Side-chain swaps in a nanobody designed against a phage head-tail adapter protein

The starting design is a nanobody (VHH) modelled against a phage head-tail adapter protein from Bacillota. It sits mainly on the target's strands and an adjoining loop, using its three complementarity-determining regions (CDRs) and part of its framework. All structures and effects on binding described here are computed predictions, not measurements.

Target sequence: MINDLLNQDCFIIKTVRDSYGDYIQGDPIHTDCRTSEKFENVKNKAGEEVVSSLRFWLPKDVDINEKNLTDTLIRYHDKDYSIISMQNRIDLMGETLFKVVYV

Starting nanobody sequence: AVQLQASGGGFVQPGGSLRLSCAASGFTIPIDVMGWFRQAPGKEREFVSYILIIFGVTYYEDSVKGRFTISRDNSKNTVYLQMNSLRAEDTATYYCAAQTFDVLSPTYRDYWGQGTQVTVSS

A model of the two together, with the target as the first chain:
Amino acid sequence: MINDLLNQDCFIIKTVRDSYGDYIQGDPIHTDCRTSEKFENVKNKAGEEVVSSLRFWLPKDVDINEKNLTDTLIRYHDKDYSIISMQNRIDLMGETLFKVVYV
Amino acid sequence: AVQLQASGGGFVQPGGSLRLSCAASGFTIPIDVMGWFRQAPGKEREFVSYILIIFGVTYYEDSVKGRFTISRDNSKNTVYLQMNSLRAEDTATYYCAAQTFDVLSPTYRDYWGQGTQVTVSS
């Protein structure tokens, strides 16, 4: 099964703003993942080229999308990463297989 | 220039075997997926198999499972399709395909080879 390829562990952490304007981190939510340590030039949401140090492959149904990148952290090996960009990884038939996140 | 060069087609009797090759050249960004599609005369092109390059994971259309095996040579930018227990319905032109993702664009791009003919007949 395709999800069996995600043989590592990470956590998704949502940040929210309370009624006083302060940022609060929510509880970490476990997800299966697979990582690749590779420096890559990617574009952030503002269109600027930045260097990503890690690529995460995540299940296609995790709660990460273009609208919540700045509100979402990934915890991996006890480090929290801000998300630079996210893409749906599609196959040759156009079907989404994974989400790919660059940090 | 980017090229996908498919080869290895031919004429074979039912139950026979063929091995297709697809050599990729000219790519400036990594290929994420390589695979095979086929098209018989008068029919739409259909999926056969693909391999996710980074994971080495393979997918097959149901009618070819157990008979066809896709693989990649890590020392060459080449994928193979080993076709065993061939049937008349496997007769088609087989097209190699590759997909890249340019994170800077960002865009997915599909590339297609010229195809190689496989004919299975008595």

Numbering runs sequentially along each chain, without an antibody scheme. Target loop residues Leu92 and Met93 lie against a hydrophobic patch formed by binder Val33, Phe37, Phe47 and Ala97. CDR2 covers target Ile2, Leu5, Trp57 and Leu97, and its Tyr50 hydrogen-bonds to target Asp91. CDR3 follows the target from Gln87 to Leu92 and also reaches the strand around Val42.

The first variant, D32E in CDR1, leaves predicted binding essentially unchanged. Binder Asp32 forms a salt bridge with target Arg89, and glutamate, one methylene longer, keeps it. The starting design remains the template, meaning the best design so far, on which the next swap is made.

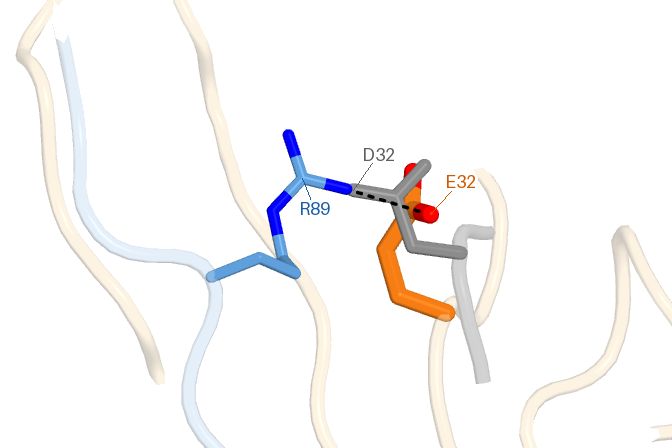
D32E beside target Arg89, with the old side chain in gray, the new one in orange and the target in blue. Only one of the repeated predictions is pictured each time, with dashes for its possible hydrogen bonds; the text goes by what most predictions agree on, which may be fewer bonds.

The CDR2 swap I54P ranks worse than the template. Binder Ile54 rests against target Trp57, whereas the proline variant has no reliably predicted placement. Proline restricts the backbone and may distort the loop, although no contacts are available to confirm this. Isoleucine stays.

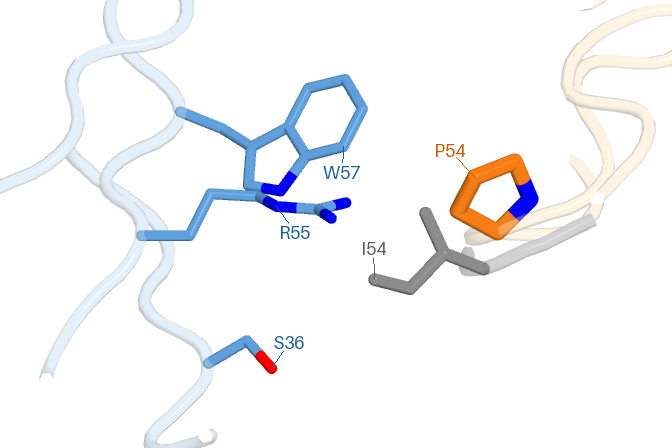
I54P with target Ser36, Arg55 and Trp57.

Q99L, in CDR3, is predicted to strengthen binding and enters the template. Binder Gln99 hydrogen-bonds to the backbone of target Asp91 and touches Leu92; leucine gives up that bond and lies against target Ile90 and Asp91. Elsewhere, binder Tyr50 gains target Met93 and binder Phe101 gains target Arg89, while binder Tyr59 leaves target Ile2. Nonpolar packing seems to be worth more than the hydrogen bond along this largely hydrophobic stretch.

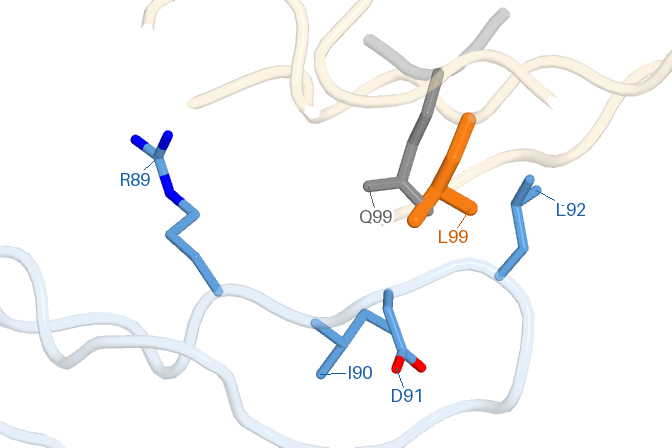
Q99L with target Arg89, Ile90, Asp91 and Leu92.

With Y108H, also in CDR3, the variant scores level with the template and is not kept. In the template, binder Tyr108 hydrogen-bonds to the backbone of target Asn88 and Ile90 and leans on Arg89 and Ile90. The smaller histidine retains only the packing with Ile90. Nearby contacts are both lost and gained, and new ones, such as binder Leu99 with target Leu92, may offset the missing bonds.

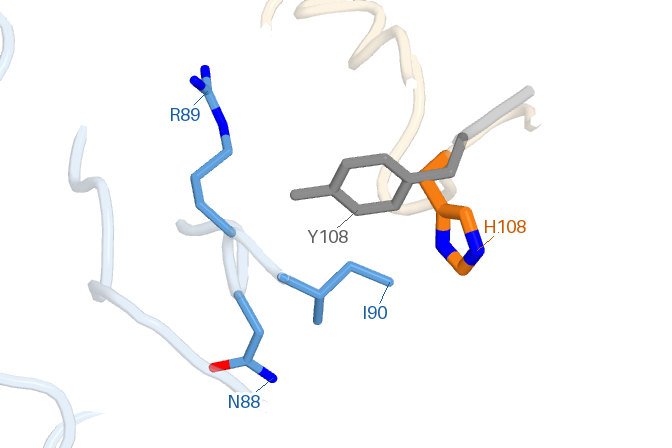
Y108H with target Asn88, Arg89 and Ile90.

The pair I54L and Y108K scores far below the template. Binder Leu54 still meets target Trp57, while Lys108 keeps target Ile90 but loses the tyrosine's backbone hydrogen bonds and its contact with Arg89. A flexible, positive side chain may be a poor neighbour for that arginine, but neither swap is isolated here. Both are dropped.

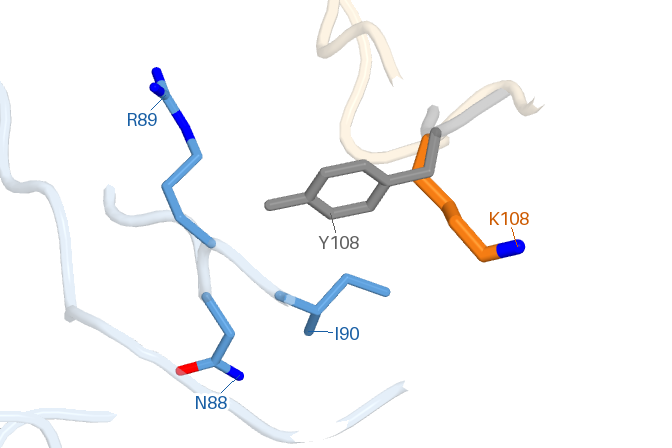
Y108K, made together with I54L, beside target Asn88, Arg89 and Ile90.

Combining L104Q and Y108L in CDR3 greatly reduces predicted binding. In the template, binder Leu104 lies against target Asn41, Val42 and Glu49, and its backbone hydrogen-bonds to Lys43. The variant makes this side chain polar while removing the ring and hydroxyl of binder Tyr108, and it cannot be placed with confidence. Either change could be responsible, and neither is kept.

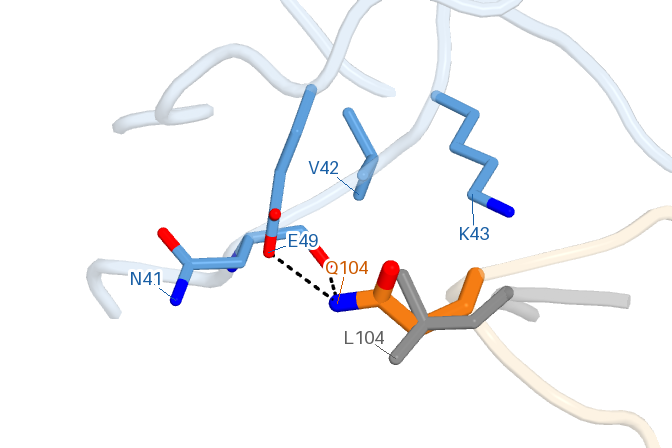
L104Q, made together with Y108L, beside target Asn41, Val42, Lys43 and Glu49.

D32E, now made on the template carrying Leu99, ranks better and is carried forward. The salt bridge to target Arg89 persists, and binder Leu99 adds a contact with target Leu92. The longer acid may let the nanobody settle against the target loop while holding the charge pair. The same swap is neutral in the starting design, so its value appears to depend on the residue at binder position 99.

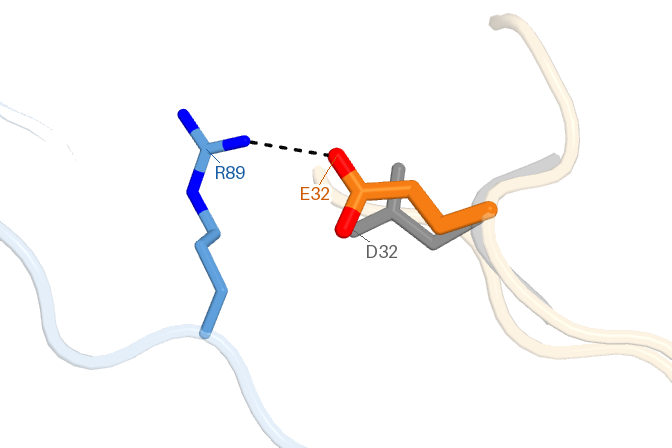
D32E on the Leu99 template, with target Arg89.

The CDR3 swap F101D is predicted to weaken binding sharply. Binder Phe101 lies across target Gln87 and Arg89, and with aspartate the model finds no dependable arrangement of the complex. An acid could in principle pair with the arginine, but the result suggests that this site needs the broad packing surface of the ring. The template keeps Phe101.

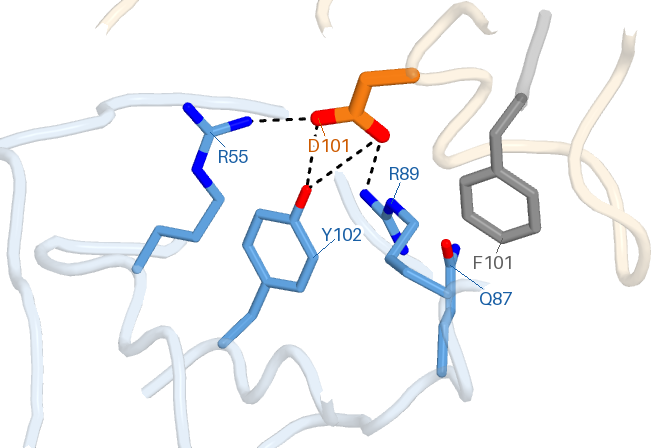
F101D with target Arg55, Gln87, Arg89 and Tyr102.

When I54E and Y108H are made together, predicted binding is improved, and both join the template. Binder position 54 trades its contact with target Trp57 for salt bridges to Lys38 and Arg55. Binder His108 rests on target Arg89 and Ile90 without the tyrosine's hydrogen bonds. Binder Glu32, Val57 and Pro106 also pick up target Trp57, Ile2 and Gln87, respectively, while binder Phe55 loses target Phe98. The new charge pairs are a plausible source of the gain, since Y108H alone is neutral on an earlier template, but Glu54 is not tested by itself.

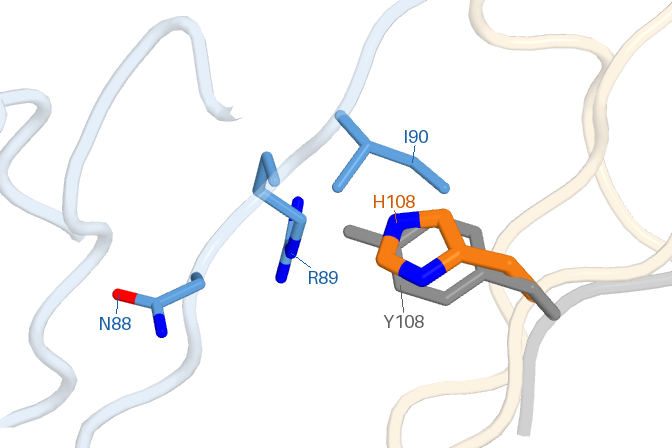
Y108H, made together with I54E, beside target Asn88, Arg89 and Ile90.

V57A in CDR2 ranks about the same as the template, which retains valine. Binder Val57 touches the target's helical residues Ile2 and Leu5, and alanine reaches only Leu5. Binder Phe55 regains target Phe98, and binder Glu54 replaces Glu32 against target Trp57. The contact with Ile2 therefore looks dispensable or easily compensated.

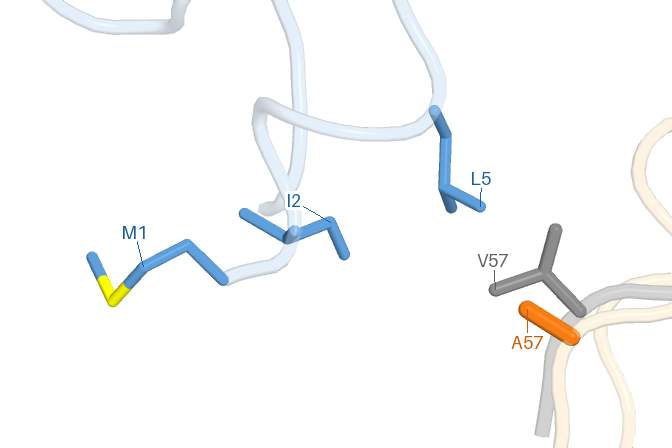
V57A with target Met1, Ile2 and Leu5.

The L99H variant ranks far worse and is set aside. Binder Leu99 spans target Ile90, Asp91 and Leu92, whereas histidine reaches only Ile90. Among other losses, binder Glu54 gives up its salt bridge to target Arg55, although the backbone of binder Leu104 gains a hydrogen bond to target Lys43. A rigid, polar ring probably fits this site poorly and shifts the rest of the interface.

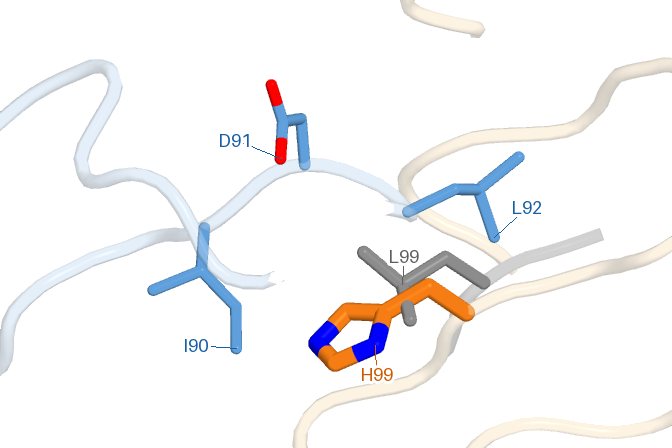
L99H with target Ile90, Asp91 and Leu92.

V103Y, in CDR3, makes the nanobody much less likely to bind, by the model. Binder Val103 nestles against target Val42 and Tyr102, and the tyrosine variant yields no trustworthy complex. A likely reading is that the space beside these strand residues is too small for an aromatic ring. Valine is retained.

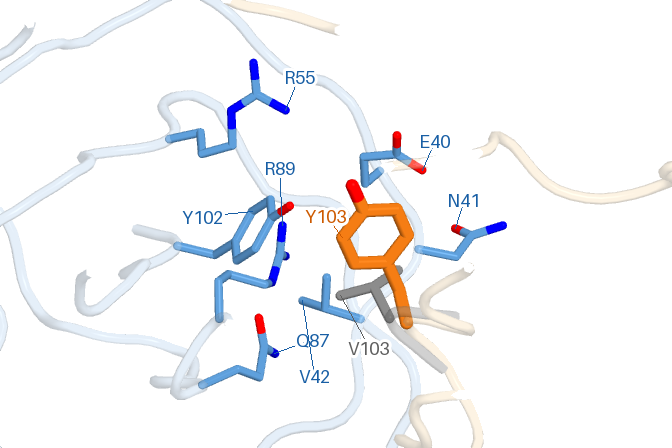
V103Y with target residues including Val42, Gln87, Arg89 and Tyr102.

The double swap L99F and V103L scores well below the template, a large loss, and is discarded. Both positions stay hydrophobic but grow, one against target Ile90 to Leu92 and the other against target Val42 and Tyr102. The nanobody's placement becomes uncertain. Crowding is a reasonable explanation, though this variant cannot show at which site.

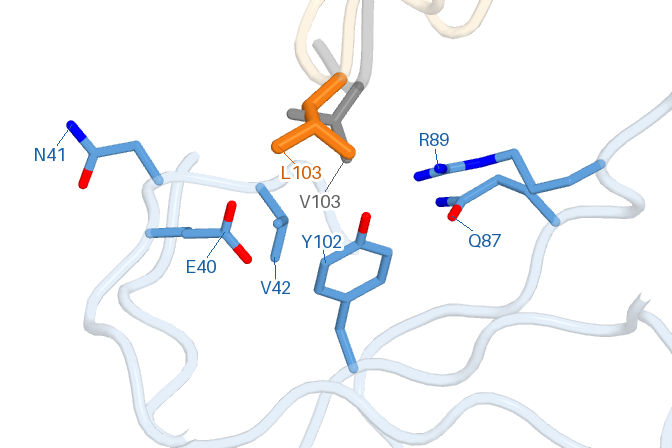
V103L, made together with L99F, among target residues including Asn41, Val42 and Tyr102.

Predicted binding is reduced by the CDR3 swap P106Y. Binder Pro106 touches target Gln87; tyrosine keeps that contact, lies against target Lys43 and hydrogen-bonds to its backbone. Binder Tyr50 also gains target Ile2. These added contacts do not explain the decline. Proline, which stays in the template, may help hold the loop in shape.

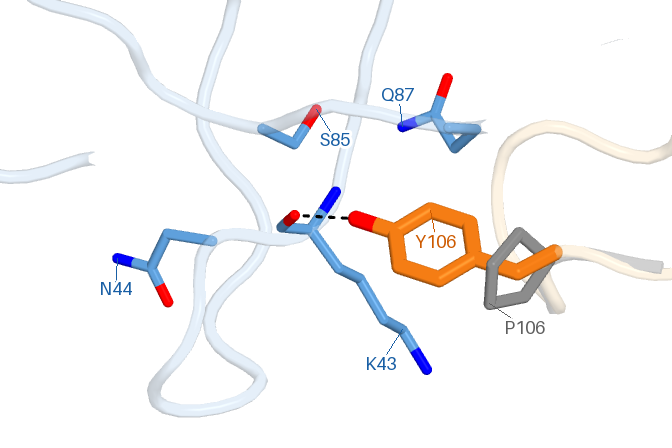
P106Y with target Lys43, Asn44, Ser85 and Gln87.

On its own, L99F ranks far worse than the template. The fit of binder Leu99 against target Ile90, Asp91 and Leu92 gives way to a complex that the model cannot settle. As with histidine, a ring seems not to fit here, even a nonpolar one, and leucine stays. This swap could account for the result of the earlier pair, leaving the effect of V103L unknown.

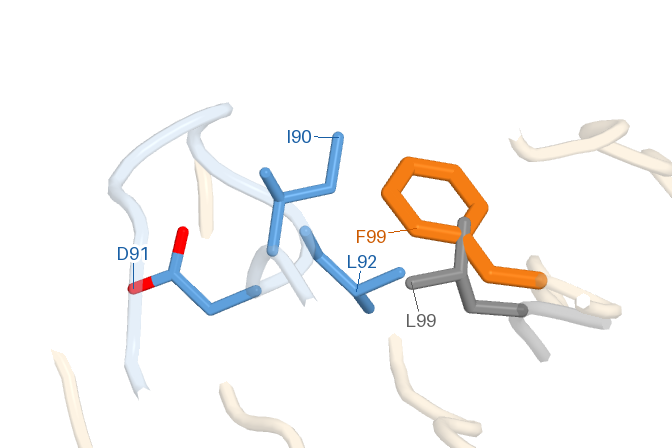
L99F with target Ile90, Asp91 and Leu92.

Together, G35M in CDR1 and F55V in CDR2 are predicted to weaken binding greatly. Binder Gly35 only grazes target Leu92, while binder Phe55 covers target Leu5, Arg34 and Trp57. No credible binding mode emerges for the variant, which is not kept. Methionine may crowd the target loop, or valine may be too short to replace the ring; the effects cannot be separated.

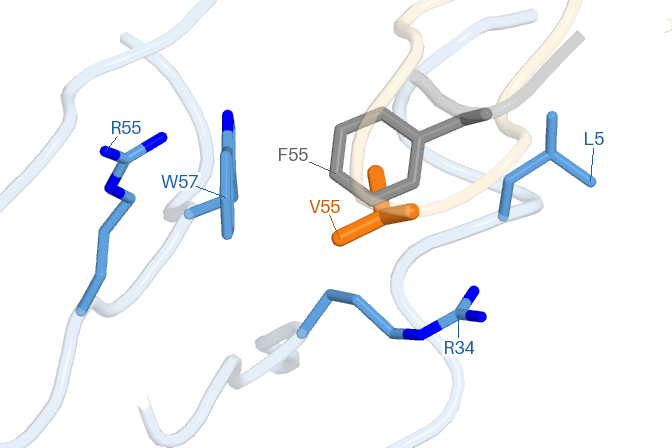
F55V, made together with G35M, beside target Leu5, Arg34, Arg55 and Trp57.

H108L scores far below the template. Binder His108 lies against target Arg89 and Ile90, but with leucine the nanobody has no well-defined position on the target. Hydrophobicity alone appears insufficient, perhaps because a flat ring lies along the arginine better than a branched chain does. Histidine is retained.

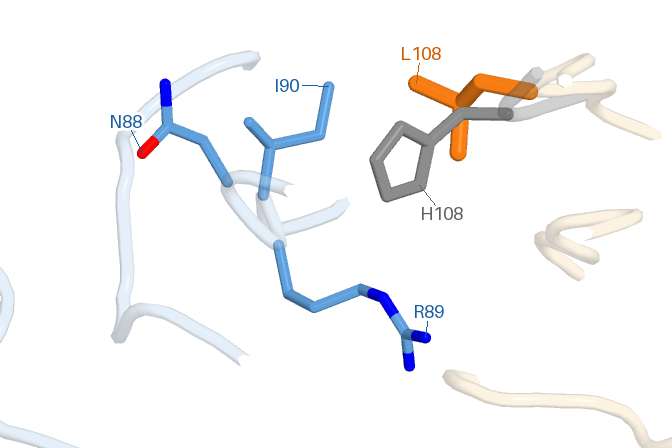
H108L with target Asn88, Arg89 and Ile90.

With H108A, predicted binding is strongly reduced, and the template is unchanged. Alanine still touches target Ile90 but no longer reaches Arg89. Other contacts rearrange: binder Tyr50 loses target Met93, for example, while the backbone of binder Asp102 gains a hydrogen bond to target Gln87. The result supports a preference for a ring at binder position 108, which both tyrosine and histidine provide.

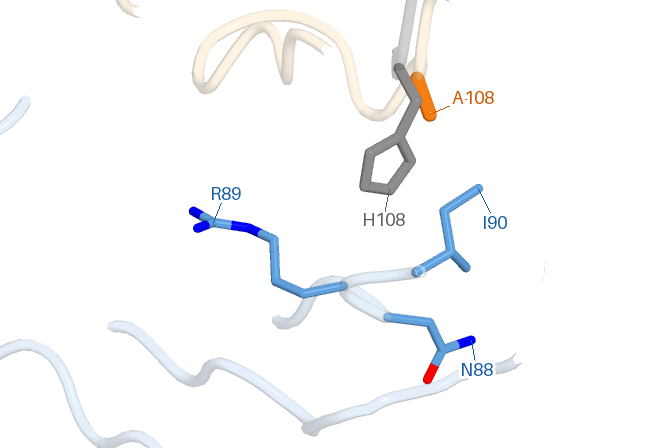
H108A with target Asn88, Arg89 and Ile90.

The F55Y variant scores on a par with the template and is not adopted. Binder Tyr55 preserves the ring's contacts with target Leu5, Arg34 and Trp57 and adds a hydrogen bond to target Arg55, while binder Tyr50 gains target Ile2. The new bond may only repay the cost of taking the hydroxyl out of water.

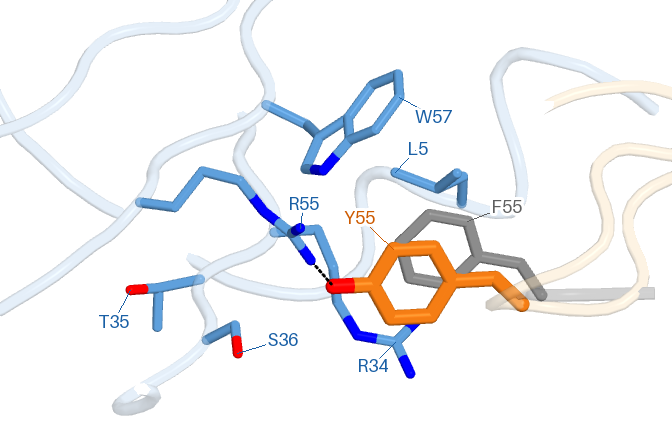
F55Y with target residues including Leu5, Arg34, Arg55 and Trp57.

The best design overall carries D32E, I54E, Q99L and Y108H. It ranks far better than the starting design, and its interface is predicted with confidence.

Final nanobody sequence: AVQLQASGGGFVQPGGSLRLSCAASGFTIPIEVMGWFRQAPGKEREFVSYILIEFGVTYYEDSVKGRFTISRDNSKNTVYLQMNSLRAEDTATYYCAALTFDVLSPTHRDYWGQGTQVTVSS

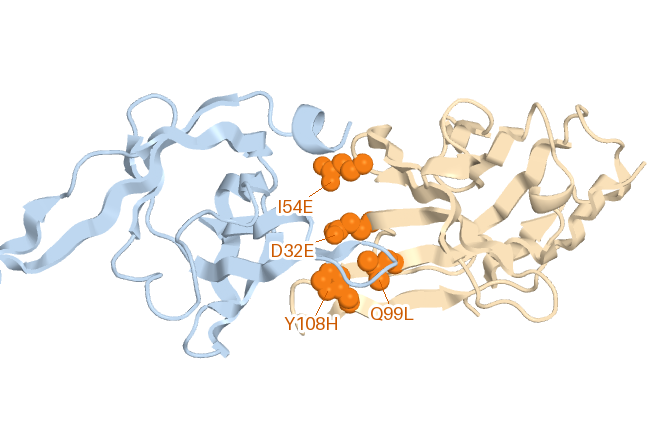
The final complex, with the target in pale blue, the binder in pale orange and the side chains changed from the start as orange spheres.

Against this target, the predictions favor closely fitted nonpolar packing on the segment from Ile90 to Met93, with acids facing the nearby basic residues. Binder Val33, Phe37, Phe47, Tyr50, Ala97 and Leu99 enclose that segment, and leucine is the best of the residues tried at position 99. Binder Glu32 pairs with target Arg89 and is favored once Leu99 is present. Binder Glu54 pairs with target Lys38 and Arg55 and is favored in combination with His108.

Elsewhere on the binder, the predictions favor rings beside target Arg89, namely phenylalanine at 101 and histidine or tyrosine at 108. They also favor a compact valine at 103 and proline at 106. Position 55 accepts phenylalanine or tyrosine, and position 57 accepts valine or alanine. The swaps to avoid are rings at 99, tyrosine at 103 or 106, aspartate at 101, leucine or alanine at 108, and proline at 54. An extra hydrogen bond is not by itself a sign of better predicted binding, and a swap that is neutral on one template can be worth trying again after the interface has changed.